User: The target is an mRNA interferase from Bacillota.

Target sequence: MKEFIYRKGDVFLADLGIPHGSEQGGRRPVVIIQNDDGCVYSPTVTMVPMTTAIKKPFQKSHYILRYSDCIRYRSMVEAEQIQTIDKDRIIRRIGHLDPRDISGIEEAMRNHFGFDIPDCIEAP

Starting antibody Fv: VH: QVQLRESGPGLVKPSQTLSLTCTVSGDSINGPWDDWNWIRQRPGRGLEWIGYIDHEGITTYNPSLRSRIAISLETAKNQLSLRLSSVSAADTAIYYCARAILIIFEDFSSERIIFWGQGTLVTVSS VL: DIQMTQSPSSLSASVGDRVTITCRASHNINNNANWYQQKPGKAPKLLIYAAKNLKSGVPSRFSGSGSRTDFTLTISSLQPEDFAAYYCQQSLSNRYTFGQGTRLEIK

Modelled complex:
């Protein structure tokens, strides 16, 4: 049994299986977006898949990853593709994202979910 | 440009441990996208996967050989090794070191394919 | 473990012939099947990956098809250099397995 320690911003290779509809599937890199404390005993982990199909790169829920040792292809995450998957789907650790990428993904998630929208009249 | 070269004794006595080393040149064995494999081919037989090791040292072994296999990395020398214990004549084979690499052929739809070393014959005989 | 059953085990054919080699997986492996060619005294080399994708540099007379459990390698018009052993391989699981091989011989 593989026992990984999962940290936000870790990149793993995962088998997402046969996609249903427009969901991202197959064997691909995924980024852990769950906080570090939340998953030690859970059978699952929450992540966003990476894609090399760069469609709508300026959509606020999308984020283009920086190149690094673990990001060798022009790659994007789509916050709307967030999933919670069983840890048995995780195959191996690939690496860890630059903090700027982690912040960018978090901003894309905020934009997708609307978590940080205050009242607009605070326009002030 | 990546080359894999197996080395080790060509003759091993029964009941001893077969030990092989694979030297990798042209790339690092520390890359996260690759698995480093041992595969053998017994005389007149097909290919038999022995096991692999990844950059973090995590191993996966063929269940039929699992109790006798140890695969390890020597990162400083860019080498991987195979130890197969308690050998018999049935372990006489050409042993290949092999790199399983991830190929991207569309939107991260991917496959692992194997690049092979030249192979080294190991004979188990008294 | 996922077993790969390859047929035929040997095949005799002439230059110019069309040949077909099949491989059956014991489990659904989606499209995670690869094909390798091994010439005498040489290490295997990749021909087809993910069931149907031709590796760069491999002649177009080679093709692959199939999905789930049934996979086929086809050589449309045999050339003298194609007489070799051929192996299918599954890579769905981390414990790779190979078919037993097909020896293609000149008639």
């Amino acid at each position: 049994m593989k026992e990984f320690i999962y940290r936000k911003g870790d990149v793993f290779l995962a088998d997402l299986g046969i996609p249903h509809g427009s969901e991202q599937g197959g064997r691909r890199p995924v980024v852990i977006i769950q906080n570090d404390d939340g998953c030690v005993y859970s059978p699952t982990v929450t992540m966003v898949p990476m894609t090399t199909a760069i469609k709508k790169p300026f959509q606020k829920s999308h984020y283009i990853l920086r190149y690094s040792d673990c990001i060798r292809y022009r790659s994007m995450v789509e916050a709307e593709q967030i999933q919670t998957i069983d840890k048995d789907r995780i195959i191996r650790r690939i690496g860890h994202l630059d903090p700027r990428d982690i912040s960018g993904i978090e901003e894309a998630m905020r934009n997708h979910f609307g978590f940080d929208i205050p009242d607009c009249i605070e326009a002030p | 440009q990546v080359q894999l070269r197996e080395s080790g004794p060509g003759l091993v006595k029964p009941s001893q441990t077969l030990s092989l080393t694979c030297t990798v040149s042209g790339d690092s064995i520390n890359g996260p996208w690759d698995d480093w494999n041992w595969i053998r081919q017994r005389p007149g037989r097909g290919l038999e996967w022995i096991g692999y090791i990844d950059h973090e040292g995590i191993t996966t072994y063929n269940p039929s050989l699992r109790s006798r296999i140890a695969i390890s990395l020597e990162t400083a020398k860019n080498q991987l090794s195979l130890r197969l214990s308690s050998v018999s004549a049935a372990d006489t084979a050409i042993y290949y070191c092999a790199r399983a690499i991830l190929i991207i052929f569309e939107d991260f739809s991917s496959e692992r394919i194997i690049f092979w070393g030249q192979g080294t014959l190991v004979t188990v005989s008294s | 473990d996922i077993q790969m059953t390859q047929s035929p085990s040997s095949l005799s054919a002439s230059v110019g012939d069309r040949v077909t080699i099949t491989c059956r997986a014991s489990h659904n492996i989606n499209n995670n099947a690869n094909w390798y060619q091994q010439k005498p005294g040489k290490a295997p080399k990749l021909l087809i990956y993910a069931a149907k994708n031709l590796k760069s540099g491999v002649p177009s007379r080679f093709s692959g098809s199939g999905s789930r459990t049934d996979f086929t390698l086809t050589i449309s018009s045999l050339q003298p250099e194609d007489f070799a052993a051929y192996y299918c391989q599954q890579s769905l699981s981390n414990r790779y397995t190979f078919g037993q091989g097909t020896r293609l011989e000149i008639k």

Every structure and binding outcome here is predicted, and none is measured.

With each chain numbered sequentially, does heavy-chain R112E push affinity up or down?

Reply: Up, by prediction. The starting antibody has no reliable modelled pose, whereas this mutant docks with heavy-chain E112 lying against target R27 and forming salt bridges to R27 and R92. An acid probably suits these arginines better than another positive charge does. The replacement is kept.

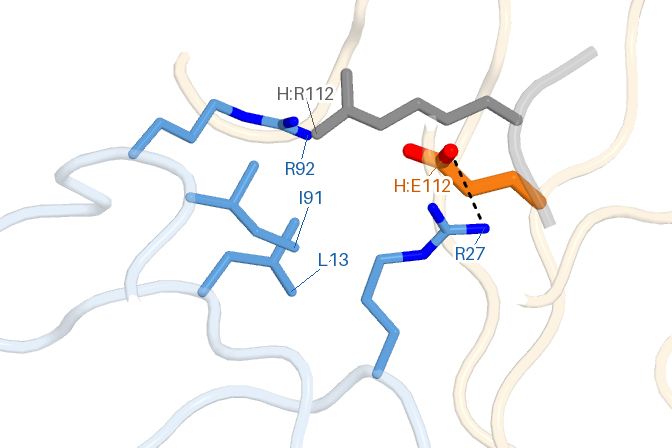
Heavy-chain R112E near target R27 and R92, with the old side chain gray, the new one orange and target residues blue. Throughout, dashed lines are the polar contacts of just the one model drawn; the text counts only contacts that most of the models share.

User: Does a mutant with heavy-chain I58S and E106P plus light-chain S91A retain, exceed or fall short of the binding of the best design so far?

Reply: It falls far short in predicted binding and is dropped. Beforehand, heavy-chain I58 rests on target K2 and F4, light-chain S91 has a backbone hydrogen bond to target R27, and heavy-chain E106 has no stable contact. Afterwards there is no dependable pose, and no single replacement can be blamed.

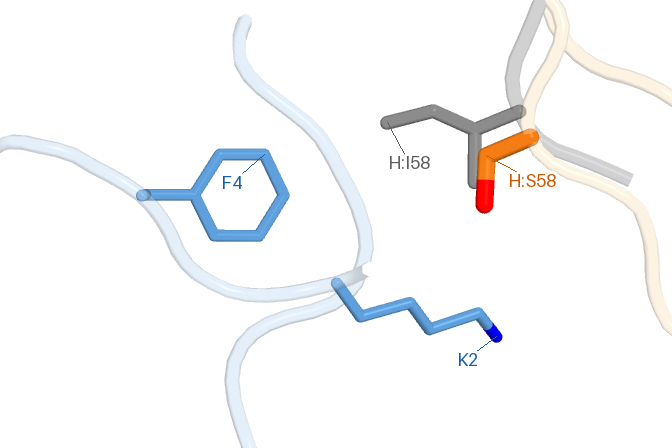
Heavy-chain I58S with target K2 and F4.

User: Characterise the effect of heavy-chain P32G and I104F on binding.

Reply: Favourable: predicted binding improves, and both are kept. Heavy-chain I104 in CDR-H3 touches target P29, T52 and Y73; phenylalanine also reaches R28, M50 and T51, suggesting that the ring fills this surface better. Heavy-chain G32 keeps the backbone hydrogen bond to target R92 but gives up proline's packing against I94. Other polar contacts shift too, and the gain belongs to the pair.

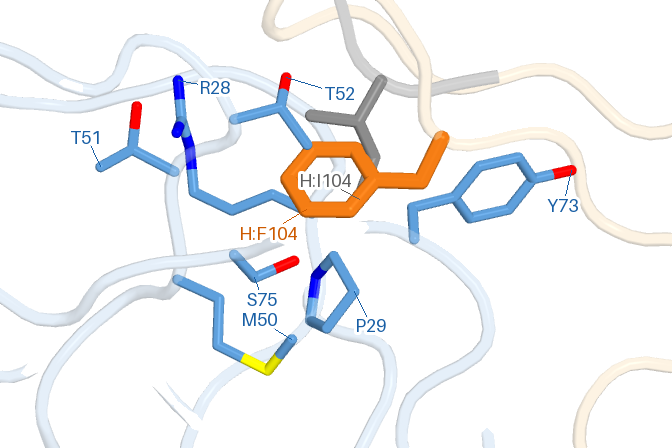
Heavy-chain I104F among target R28, P29, M50, T51, T52 and Y73.

User: How do heavy-chain E106P and S109A look for binding?

Reply: Promising: modelled binding improves, so both carry forward. At heavy-chain 106, the backbone hydrogen bond moves from target T52 to T51, and proline leans on target A53. Heavy-chain A109 bonds to the backbone of target R27 through its own backbone, taking over from serine's bond. Proline may steady the loop, though its effect isn't isolated.

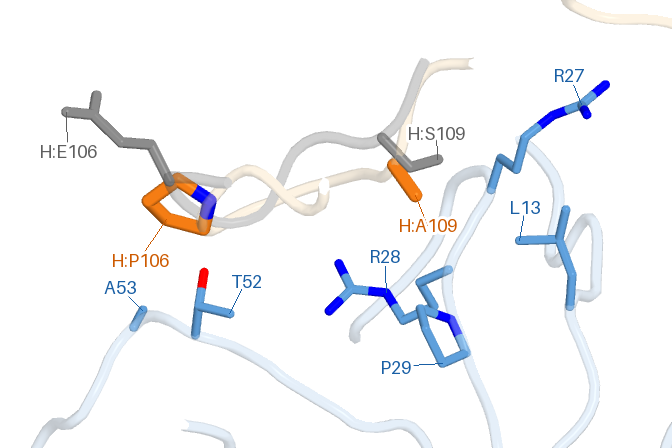
Heavy-chain S109A and E106P beside target R27, R28, T52 and A53.

User: Would you expect heavy-chain F104V and A109M with light-chain L92W to move affinity up or down?

Reply: Sharply down, in the prediction, so the mutant is discarded. Heavy-chain V104 still touches target T52 and Y73 but loses R28, P29, M50 and T51. Heavy-chain M109 and light-chain W92 exchange backbone hydrogen bonds to target R27 for packing nearby. That added bulk apparently cannot make up for the missing ring and bonds.

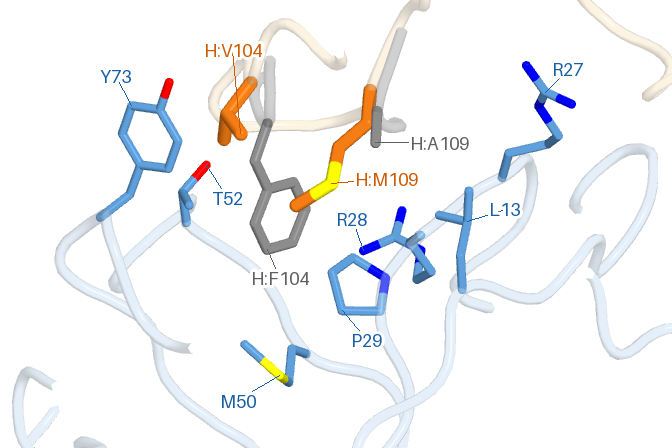
Heavy-chain F104V and A109M with target R27, R28, P29, T52 and Y73.

User: Determine whether heavy-chain E56F with light-chain N94V retains, exceeds or falls short of the binding of the best design so far.

Reply: It is predicted to fall far short, and neither replacement stays. Heavy-chain E56 in CDR-H2 lies against target R93 and forms a salt bridge with it, while light-chain N94 only grazes target R27 and I91. The mutant has no convincing pose. Losing the charge pair is a plausible cause, but the valine may contribute.

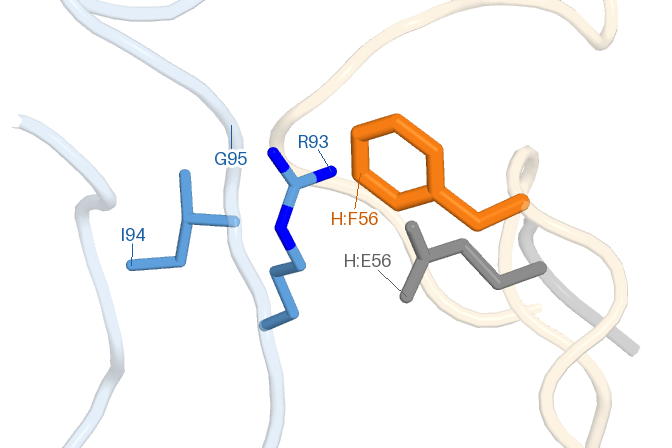
Heavy-chain E56F with target R93, I94 and G95.

User: What is the effect of heavy-chain E111D and light-chain L92Q on binding?

Reply: Favourable: computed binding improves, and both are adopted. Heavy-chain E111 pairs with target R92, whereas the shorter aspartate pairs with R27 as well. Light-chain Q92 keeps the backbone hydrogen bond to target R27 and adds a hydrogen bond to target D15, which leucine's side chain cannot make. Either could account for the gain.

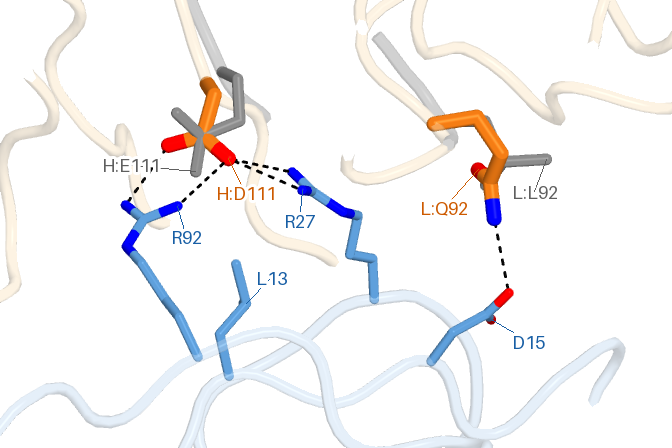
Heavy-chain E111D and light-chain L92Q near target D15, R27 and R92.

User: How does binding look with heavy-chain D35T and F105L plus light-chain N32Q?

Reply: Promising: predicted binding improves, and all three are kept. Heavy-chain T35 rests against target R92 in place of aspartate's salt bridge, and heavy-chain L105 preserves the backbone hydrogen bond to target T52. Light-chain Q32 loses a faint touch on target R27, and heavy-chain D111 loses its bridge to that arginine. These contacts don't explain the improvement.

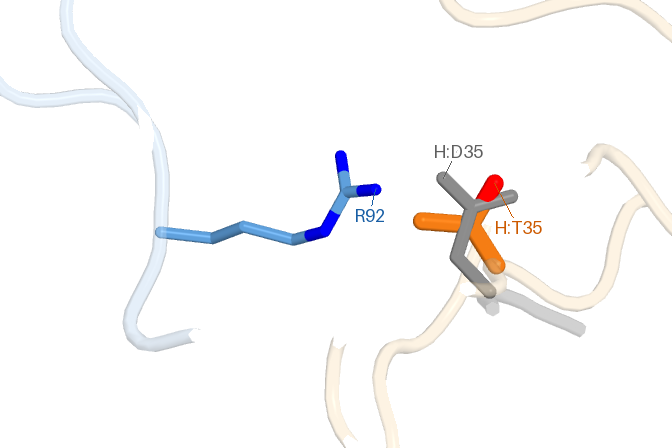
Heavy-chain D35T beside target R92.

User: Do heavy-chain E56D and I58N push affinity up or down?

Reply: Neither direction, it seems from the prediction, so the best design so far stands. Heavy-chain D56 keeps the salt bridge to target R93 without glutamate's packing, hinting that charge matters more than length here. Heavy-chain N58 stays on target K2 but leaves F4.

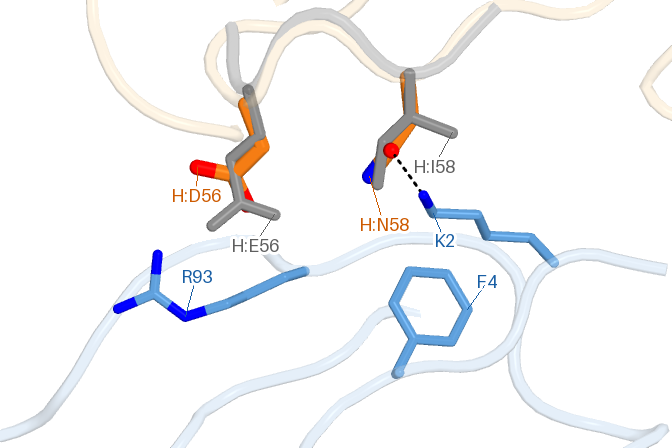
Heavy-chain I58N and E56D with target K2, F4 and R93.

User: Does the heavy-chain I58N and F108G mutant retain, exceed or fall short of the binding of the best design so far?

Reply: It retains about the same predicted binding and isn't adopted. Heavy-chain N58 again keeps target K2 and loses F4. Heavy-chain 108 only brushes target R27 and R28 as either phenylalanine or glycine, so this ring seems dispensable.

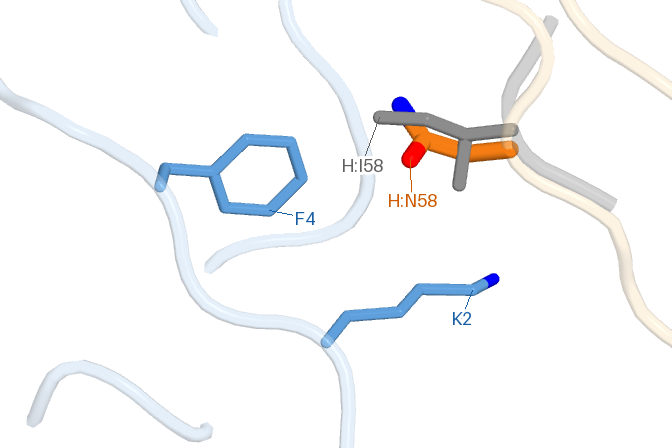
Heavy-chain I58N beside target K2 and F4.

User: Characterise the effect of heavy-chain I58N with light-chain N94E.

Reply: Neutral: modelled binding is essentially unaltered, and neither carries forward. Light-chain E94 turns glancing contacts into a salt bridge with target R27 and packing against I91, while heavy-chain N58 only skims target K2 and F4. The changes might offset each other, or each might matter little.

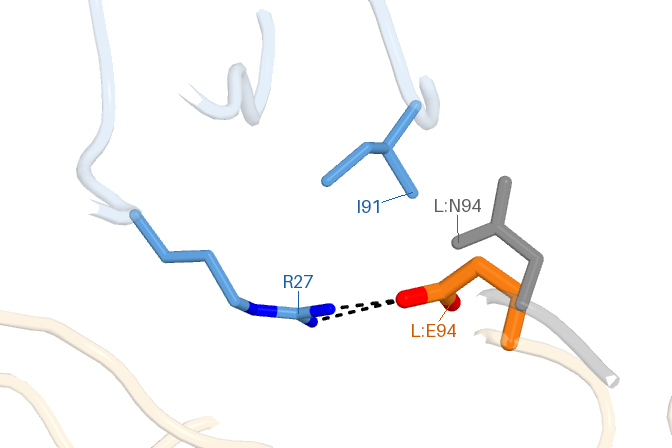
Light-chain N94E with target R27 and I91.

User: How do heavy-chain I101K and F104I look for binding?

Reply: Poor; predicted binding deteriorates, and the mutant is set aside. Heavy-chain I104 holds target P29 and Y73 but loses M50, T51 and T52. Heavy-chain K101 puts a positive charge near target R72, which isoleucine hardly touches. Reduced packing and repulsion could both contribute.

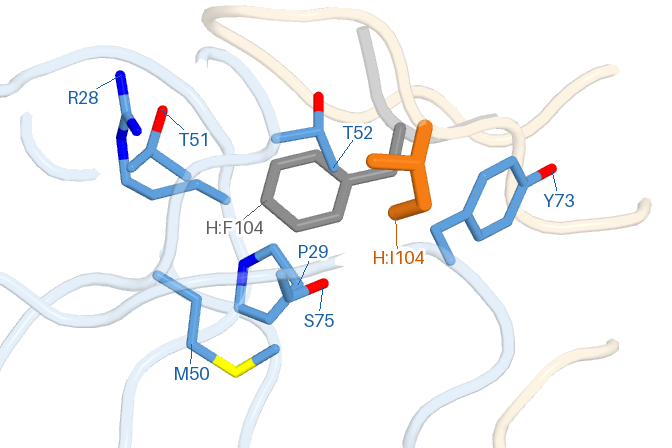
Heavy-chain F104I among target P29, M50, T51, T52 and Y73.

User: In your view, does light-chain N94E alone send affinity up or down?

Reply: Neither, by prediction, so it isn't kept. Glutamate again bridges to target R27 and lies against I91, where asparagine makes little contact. Heavy-chain D111 regains its bridge to target R27, while light-chain Q92 loses its backbone bond there. Extra salt bridges evidently don't guarantee a gain.

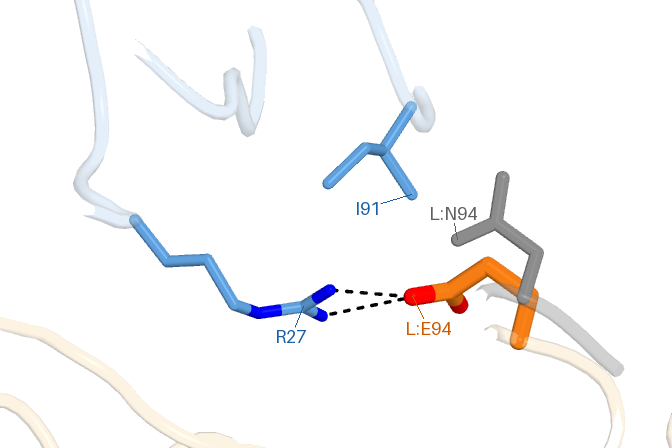
Light-chain N94E beside target R27 and I91.

User: Determine whether heavy-chain G31A and I58Y with light-chain S93L retain, exceed or fall short of the binding of the best design so far.

Reply: They fall short in computed binding and are dropped. Heavy-chain Y58 loses isoleucine's hold on target K2 and F4. Heavy-chain A31 and light-chain L93 lose marginal contacts with target I94 and R27, respectively, and heavy-chain G32 loses its backbone bond to target I94. The larger side chains may shift the pose, but their effects can't be separated.

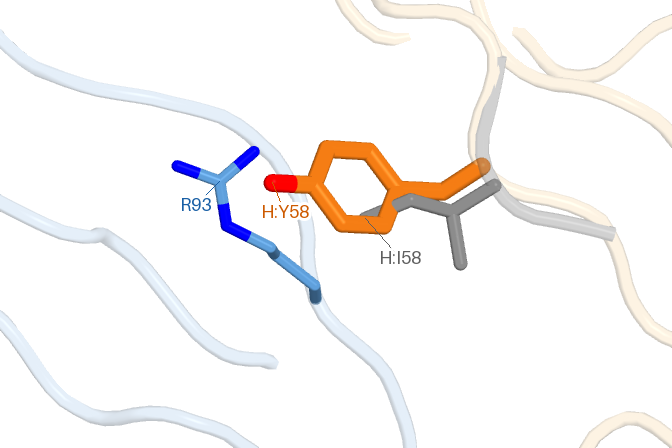
Heavy-chain I58Y with target R93, the old binder laid onto the new pose.

User: Which design is best overall?

Reply: The one combining heavy-chain P32G, D35T, I104F, F105L, E106P, S109A, E111D and R112E with light-chain N32Q and L92Q. Its predicted binding is far better than the starting antibody's, and its interface is modelled with confidence.

Final design: VH: QVQLRESGPGLVKPSQTLSLTCTVSGDSINGGWDTWNWIRQRPGRGLEWIGYIDHEGITTYNPSLRSRIAISLETAKNQLSLRLSSVSAADTAIYYCARAILIFLPDFASDEIIFWGQGTLVTVSS VL: DIQMTQSPSSLSASVGDRVTITCRASHNINNQANWYQQKPGKAPKLLIYAAKNLKSGVPSRFSGSGSRTDFTLTISSLQPEDFAAYYCQQSQSNRYTFGQGTRLEIK

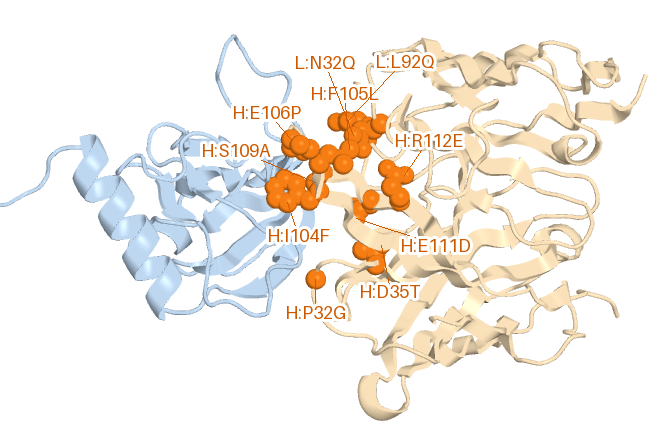
The whole final complex, with the target pale blue, the binder pale orange and side chains that differ from the start as orange spheres.

User: What does this target want from a binder?

Reply: The predictions favour aromatic packing: heavy-chain F104 against target P29, M50, T51, T52 and Y73, and heavy-chain W33, never varied, against target P29, R72, Y73 and I94. Backbone hydrogen bonds line CDR-H3, where proline at 106 and alanine at 109 do well together. Heavy-chain G32 adds backbone bonds to target R92 and I94, and polar light-chain Q92 reaches target D15.

They also favour selected acids facing the target's arginines: heavy-chain D34, E56 and D111 pair with target R72, R93 and R92, respectively. Heavy-chain R112E helps on its own, although its salt bridges don't persist in the final model. Another acid at light-chain 94 brings no gain.

The predictions argue against shrinking heavy-chain F104, removing the acid at heavy-chain 56, or adding positive charge near target R72. Heavy-chain 58 tolerates asparagine, while serine and tyrosine appear only in losing mutants. Each of these cautions is an inference from replacements made in combination.